Mutating an antibody Fv against a DUF6497 family protein

The target is a DUF6497 family protein from uncultured Pelagimonas sp.

Target sequence: MALGAANASAEEPVEVPSGLDVVFHDWLDDQGAHRFRFIAPEIGQGGKQFDDVVDDMAHLCDQFVLPQLEIQELQASQVVISLMAEPVDFGEMAPGVTQFFESYSVENGLCIWELF

Starting Fv, numbered sequentially along each chain: VH: DVQLQESGPSLVKPSQTLSLTCSVTGDSIAANYWSWIRKFPGNRLEYMGFVRYNNGTVYNPSLKSRISITRDTSKNQYYLDLNSVTTEDTATYYCANGLLVYWGQGTLVTVSA VL: DIVLTQSPATLSVTPGNSVSLSCRASQSVTYKLHWYQQKSHESPRLLIKYFLIQESGIPSRFSGSGSGTDFTLSINSVETEDFGMYFCQQTFRRPFTFGGGTKLEIK

This is the structural model for those sequences.
Amino acid sequence: MALGAANASAEEPVEVPSGLDVVFHDWLDDQGAHRFRFIAPEIGQGGKQFDDVVDDMAHLCDQFVLPQLEIQELQASQVVISLMAEPVDFGEMAPGVTQFFESYSVENGLCIWELF
Amino acid sequence: DVQLQESGPSLVKPSQTLSLTCSVTGDSIAANYWSWIRKFPGNRLEYMGFVRYNNGTVYNPSLKSRISITRDTSKNQYYLDLNSVTTEDTATYYCANGLLVYWGQGTLVTVSA
Amino acid sequence: DIVLTQSPATLSVTPGNSVSLSCRASQSVTYKLHWYQQKSHESPRLLIKYFLIQESGIPSRFSGSGSGTDFTLSINSVETEDFGMYFCQQTFRRPFTFGGGTKLEIK
């Protein structure tokens, strides 16, 4: 089930520290990595770069993803946060669409910034 | 075991660029995050920034106008360039992996006229 | 910038006794607070990450607690090898600031 029985629905605005417009898109289980994908139209050329949104992705892990995992009673060891300038089908090449992502491990109910 | 080692000049004149190299063994810098930190006289530590795969960088905002962190994956090295230094940039400079688990030995750089 | 205030600046202890080191943040850093040890003439060593997670290979006598703005590093039964500087660091907001340190020394 791509979306799961999460409280948040697709296209719901989500607040992030940078003030960037962010909307939840979908949630996928990709071979043990739980991928939460968001639309952020203002990233890319002429807009926000990776450096501008690194805190936003951490915030999404802490404040969006962890509550969703708890609601679904799922145990996860890895979470991936993706920001996409526009919707992209999972697994498809979209070379003209800016995408940023970051990986976190989940340990003791916390998002651990995965730096290895 | 991951090991990191700083190298570069120990003395730099004001207004010049401070350039340091971190050589990494036991892991590939093509993945993950690679950081620079400095320790001023008086035991004050300052996180300077990191470079990640795809050459993405995140810098301390106070340094953003004069700092550059780059890498050369073929040499398994990453670099710090700090432009327009003053005596206030005198510090021991450390390279470290992203979680700051593995640190280099540190290299003292003195900025003096 | 988030300021981390460590207290006391110097803590003298007889080996075998237990101590607590304080780190107070100027605003909430949630759980993104880390503790490092630096002995004389050595590089810093990560002890505790994310306020309570002990790094691999660190003795069990080191533990962390707190949340939000108030964090504590506890050392149960201090050993002679534990003397040195201790720093906290937050990674909640850039710049990722460090505290000013606590020197742990023999009484």
């Amino acid at each position: 089930m791509a979306l799961g029985a999460a409280n948040a629905s697709a296209e719901e605005p989500v607040e992030v520290p940078s003030g960037l417009d962010v909307v939840f898109h979908d949630w996928l289980d990709d071979q043990g990595a739980h991928r939460f994908r968001f639309i952020a139209p203002e990233i890319g050329q002429g807009g926000k770069q990776f450096d501008d949104v690194v805190d936003d992705m951490a915030h999404l892990c802490d404040q969006f993803v962890l509550p969703q995992l708890e609601i679904q009673e799922l145990q996860a060891s890895q979470v991936v946060i993706s920001l996409m300038a526009e919707p992209v089908d999972f697994g498809e090449m979209a070379p003209g669409v800016t995408q940023f992502f970051e990986s976190y491990s989940v340990e003791n109910g916390l998002c651990i910034w995965e730096l290895f | 075991d991951v090991q990191l080692q700083e190298s570069g000049p120990s003395l730099v004149k004001p207004s010049q660029t401070l350039s340091l190299t971190c050589s990494v063994t036991g892991d590939s810098i093509a993945a993950n995050y690679w950081s620079w930190i400095r320790k001023f006289p008086g035991n004050r530590l300052e996180y300077m920034g990191f470079v990640r795969y795809n050459n993405g960088t995140v810098y301390n905002p106070s340094l953003k106008s004069r700092i550059s962190i780059t890498r050369d994956t073929s040499k398994n090295q990453y670099y710090l360039d700090l432009n327009s230094v003053t005596t206030e940039d005198t510090a021991t400079y450390y390279c470290a992996n992203g979680l700051l688990v593995y640190w280099g030995q540190g290299t003292l750089v003195t900025v003096s006229a | 910038d988030i300021v981390l205030t460590q207290s006391p600046a110097t803590l003298s202890v007889t080996p075998g006794n237990s101590v607590s080191l304080s780190c107070r943040a100027s605003q909430s850093v949630t759980y993104k607070l880390h503790w490092y040890q630096q002995k004389s003439h050595e590089s810093p060593r990560l002890l505790i990450k994310y306020f309570l997670i002990q790094e691999s290979g660190i003795p069990s006598r080191f533990s962390g607690s707190g949340s939000g703005t108030d964090f504590t590093l506890s050392i149960n039964s201090v050993e002679t090898e534990d003397f040195g500087m201790y720093f906290c660091q937050q990674t909640f907001r850039r710049p990722f600031t460090f505290g000013g340190g606590t020197k742990l020394e023999i009484k």

All structures and binding effects here are computed predictions, not measurements.

Problem: Is the VL L52K variant predicted to be a weaker or stronger partner for the target?

Solution: Apparently neither. Leucine and lysine alike only graze the target's N108 from CDR-L2, so the new charge has little to work with. The starting design remains the baseline.

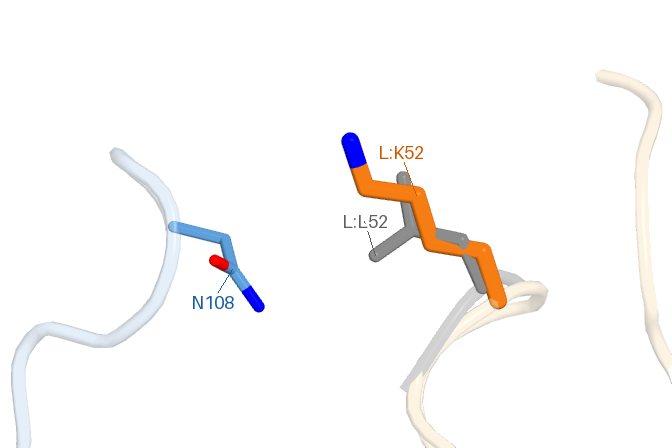
VL L52K near target N108, with the old side chain gray, the new one orange and target residues blue. In every panel, a dashed line is a polar contact in that particular model; the discussion ignores those that don't recur across predictions.

Problem: Will the modelled target be bound less tightly after VH G56Q?

Solution: No, far more tightly. Glycine at this CDR-H2 position makes no lasting contact, while glutamine lies against the target's F50. Covering that aromatic ring probably outweighs the contacts that VH Y33 and VH N97 lose with target W113 and F116. This becomes the baseline.

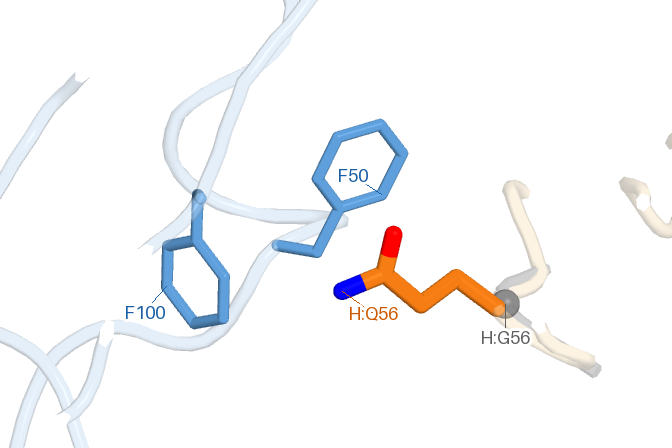
VH G56Q with target F50 and F100.

Problem: Do VL I53M and VL F96Y together push predicted affinity up or down?

Solution: Up. In CDR-L2, methionine touches target E107 and I112 just as isoleucine does. In CDR-L3, tyrosine keeps phenylalanine's contact with target W113, reaches F116 and hydrogen bonds to D55. The added hydroxyl is a tempting explanation, but this step cannot separate the mutations. Both join the baseline.

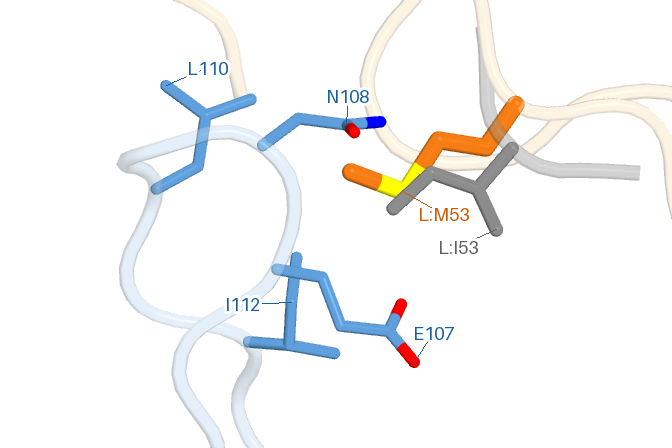
VL I53M with target E107, N108, L110 and I112.

Problem: What's VL Y31N likely to do to predicted binding?

Solution: Likely diminish it. The CDR-L1 tyrosine rests against target D62 and L110 and hydrogen bonds to D62 and the C111 backbone. Asparagine keeps only the L110 contact, presumably because it is too short for the rest. Tyrosine stays.

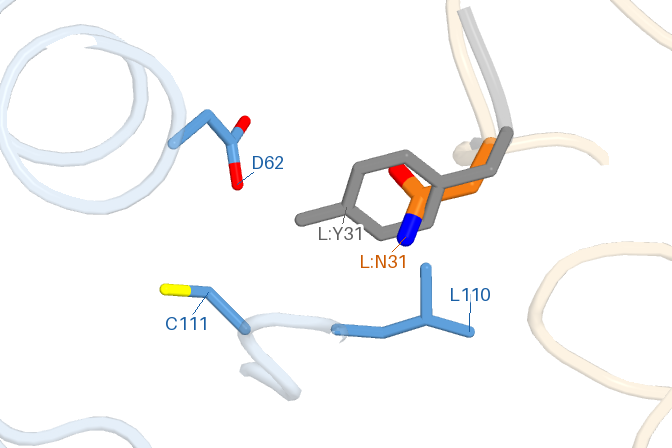
VL Y31N with target D62, L110 and C111.

Problem: Does VL R94K make a weaker or stronger partner in the model?

Solution: Stronger, it appears. At this CDR-L3 position, both residues form a salt bridge with target D51 and hydrogen bond to its backbone and to D55. Lysine trades arginine's close packing against D51 for contact with target V54, so its slimmer tip may fit better while preserving the charge. It enters the baseline.

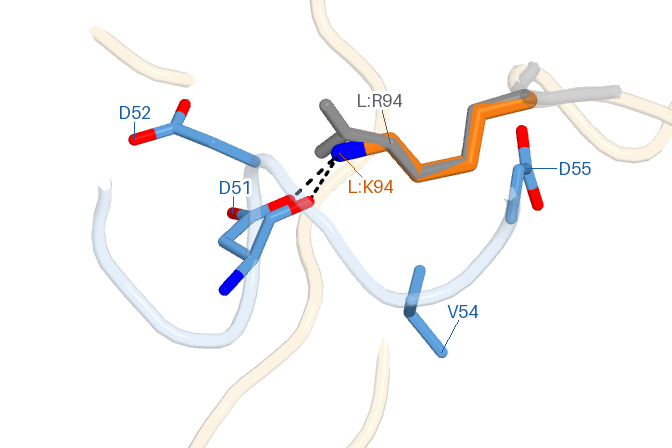
VL R94K with target D51, D52, V54 and D55.

Problem: Should we expect the target to be bound less tightly after VH L100N?

Solution: No, about equally tightly. The CDR-H3 leucine leans on the target's last residue, F116, and asparagine has no consistent partner. That contact seems to be worth little. The baseline holds.

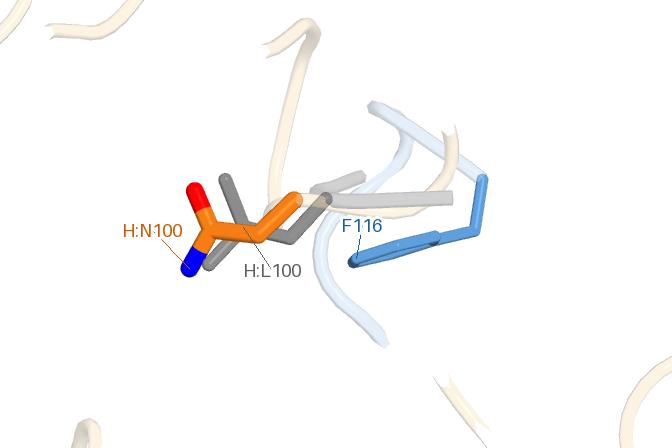
VH L100N with target F116.

Problem: Does combining VH L99N with VH L100N move computed affinity up or down?

Solution: Neither direction, it seems. VH L99 sits against target L115 and F116 and shares a backbone hydrogen bond with L115. Neither asparagine holds a stable contact, which suggests that CDR-H3 gains little from gripping the target's tail. Both leucines stay.

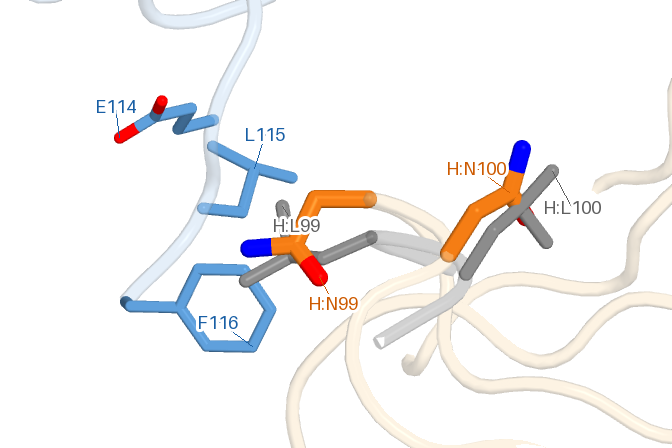
VH L99N and VH L100N with target E114, L115 and F116.

Problem: What are VH L99N and VL Y96W expected to do to binding?

Solution: Likely very little. This time VH N99 keeps its hold on target L115, loses F116 and hydrogen bonds to the E114 backbone. VL W96 gives up the hydrogen bond to target D55 but touches V54 and F116 as well as W113. Extra packing may offset the missing hydroxyl. Neither mutation is kept.

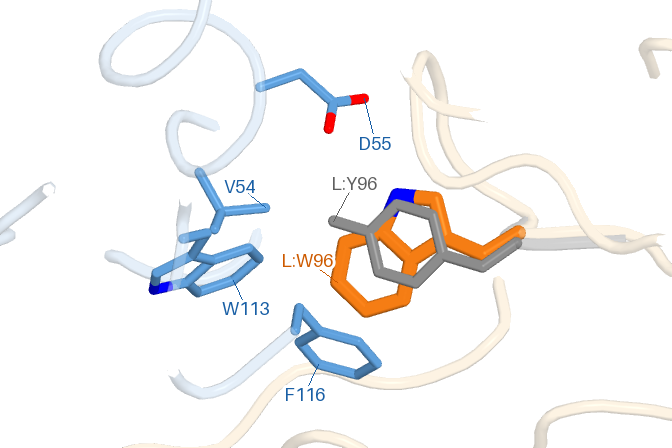
VL Y96W with target V54, D55, W113 and F116.

Problem: Is the VH R52Y variant modelled as a weaker or stronger partner?

Solution: Much weaker, it appears. The CDR-H2 arginine lies against target F50, hydrogen bonds to the F101 backbone and forms a salt bridge with E102. Tyrosine still touches F50 and hydrogen bonds to E102, but loses the charge pairing and the backbone bond. Neutral contacts, including new ones from VH Y33 and VH Y53, seem a poor substitute. Arginine stays.

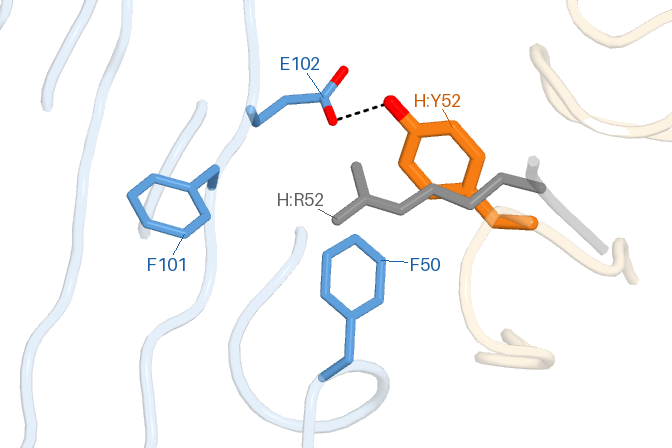
VH R52Y with target F50, F101 and E102.

Problem: Is the target predicted to be bound less tightly after VL K32V?

Solution: Yes, far less tightly. The CDR-L1 lysine forms a salt bridge with target D62, whereas the short, uncharged valine finds no regular partner. The Fv also shifts on the target, and contacts with target L115 and V54 suffer, so this bridge may help position the whole binder. The baseline is unchanged.

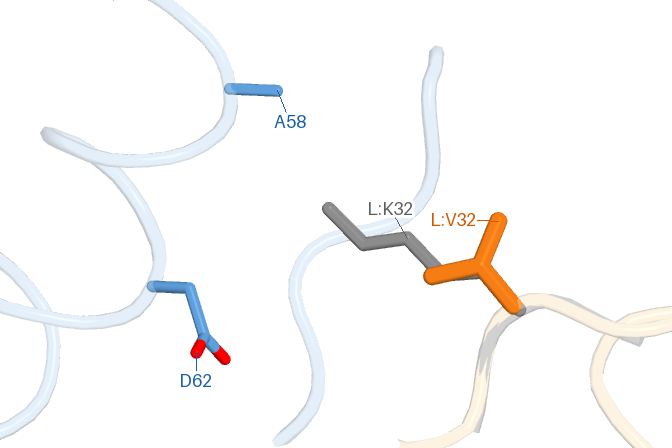
VL K32V with target A58 and D62.

Problem: Do VL Y50D and VL F92W send predicted affinity up or down?

Solution: Down. In CDR-L2, aspartate keeps tyrosine's contact with target I112 but loses F116 and the hydrogen bond to the W113 backbone. In CDR-L3, phenylalanine just brushes target D55, while tryptophan spreads over A58, H59 and D62. VL K32 meanwhile swaps its salt bridge with D62 for a hydrogen bond to the target's C111 backbone. Either mutation could be responsible, and both are dropped.

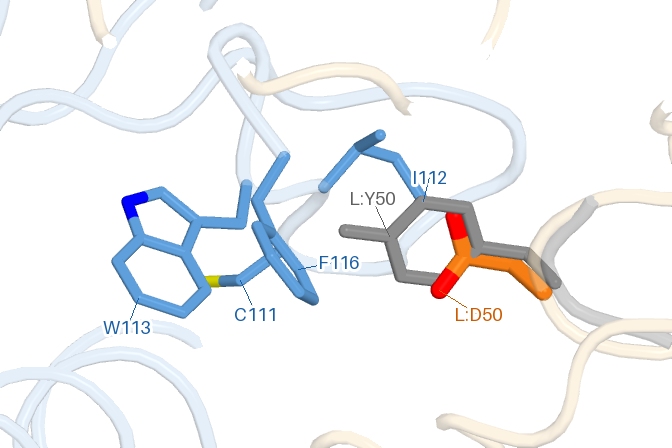
VL Y50D with target C111, I112, W113 and F116.

Problem: What's VH R52V likely to do to modelled binding?

Solution: Likely diminish it greatly. Valine retains the contact with target F50 but makes no polar bond to F101 or E102. As with tyrosine, touching F50 appears insufficient without arginine's long, charged side chain. The baseline stands.

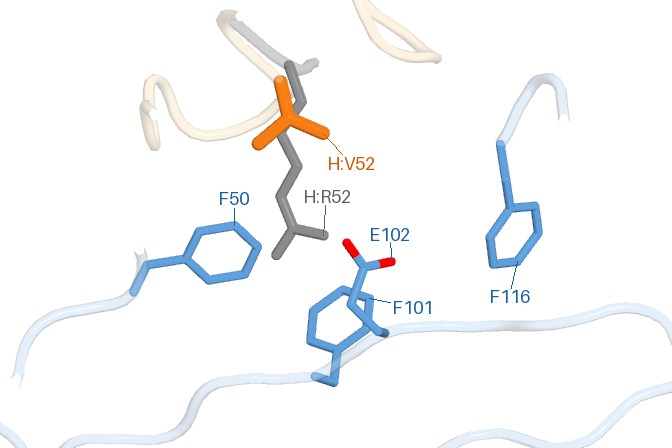
VH R52V with target F50, F101, E102 and F116.

Problem: Do VH L100F and VL Y96R make a weaker or stronger predicted partner?

Solution: Far weaker, it appears. VH F100 loses the contact with target F116, and VL R96 stays beside target W113 without bonding to D55. Since losing F116 costs little with VH L100N, suspicion falls on a charge placed in an aromatic patch, though the bulky phenylalanine could also be at fault. Neither is adopted.

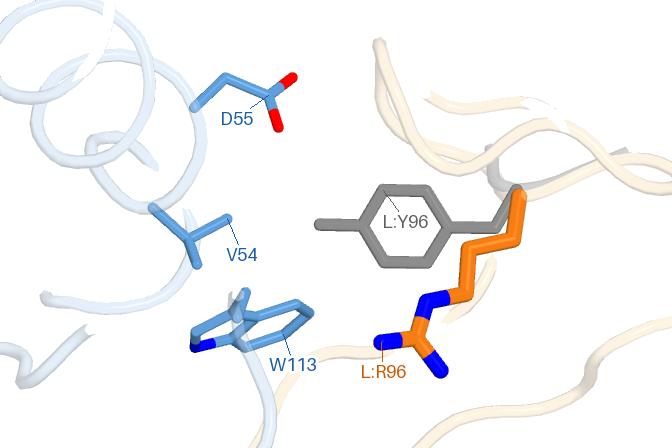
VL Y96R with target V54, D55 and W113.

Problem: Does the model bind the target less tightly with VH L99N alone?

Solution: No, about as tightly. Asparagine only skims target E114, L115 and F116, giving up leucine's packing and backbone hydrogen bond. This agrees with both earlier pairings and points to a tolerant position. Leucine remains.

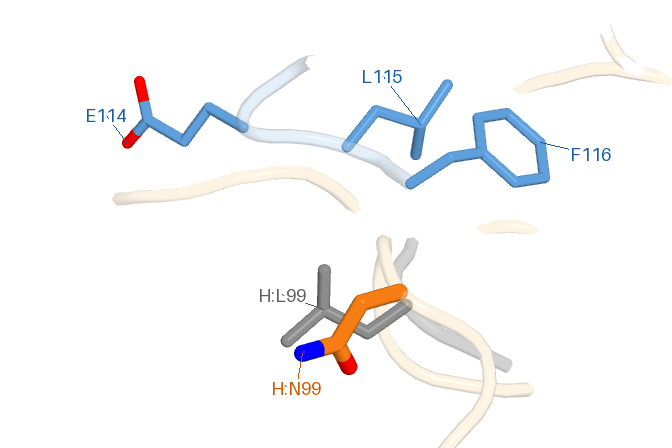
VH L99N with target E114, L115 and F116.

Problem: Does VL K94M push computed affinity up or down?

Solution: Down, sharply. Methionine keeps only the hydrogen bond from its own backbone to target D55, losing lysine's bonds to D51 and its contact with V54. The two side chains are similar in length, so the positive charge, which arginine also supplies, is probably what matters most. Lysine stays.

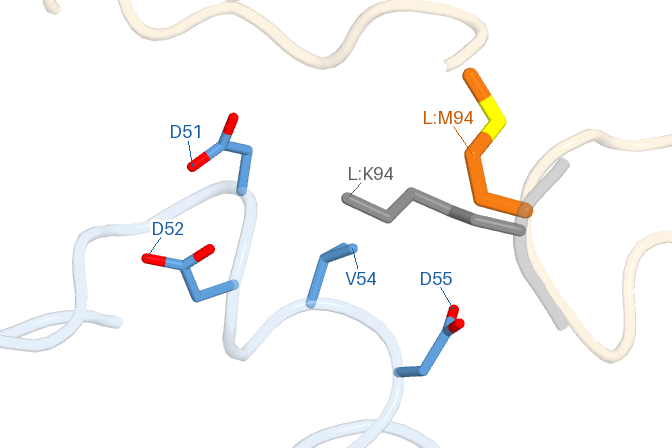
VL K94M with target D51, D52, V54 and D55.

The best design carries VH G56Q, VL I53M, VL R94K and VL F96Y. It is predicted to bind far better than the start, with a confidently modelled interface.

Final sequence: VH: DVQLQESGPSLVKPSQTLSLTCSVTGDSIAANYWSWIRKFPGNRLEYMGFVRYNNQTVYNPSLKSRISITRDTSKNQYYLDLNSVTTEDTATYYCANGLLVYWGQGTLVTVSA VL: DIVLTQSPATLSVTPGNSVSLSCRASQSVTYKLHWYQQKSHESPRLLIKYFLMQESGIPSRFSGSGSGTDFTLSINSVETEDFGMYFCQQTFRKPYTFGGGTKLEIK

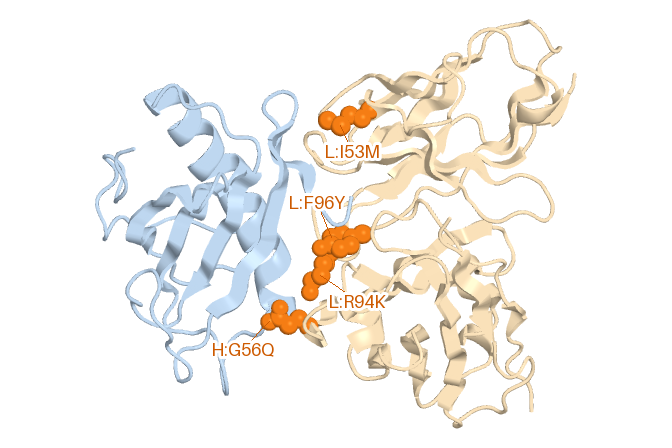
The final complex, with the target pale blue, the binder pale orange and side chains that differ from the start as orange spheres.

Above all, the predictions favor long, positive side chains facing the target's acids: VH R52 at E102, VL K32 at D62 and VL K94 at D51, where lysine beats arginine. Every neutral replacement tried at these positions is predicted to be very costly.

They also favor glutamine over glycine at VH 56, against target F50, and a tyrosine at VL 31 that spans target D62 and C111. An aromatic ring at VL 96 appears to suit target W113, and VL Y50 looks worth keeping, although both lessons come from paired mutations. VL 52, VH 99 and VH 100 tolerate the polar residues tried. Avoid removing the salt bridges or shortening VL Y31, and be wary of charges at VL 50 and VL 96.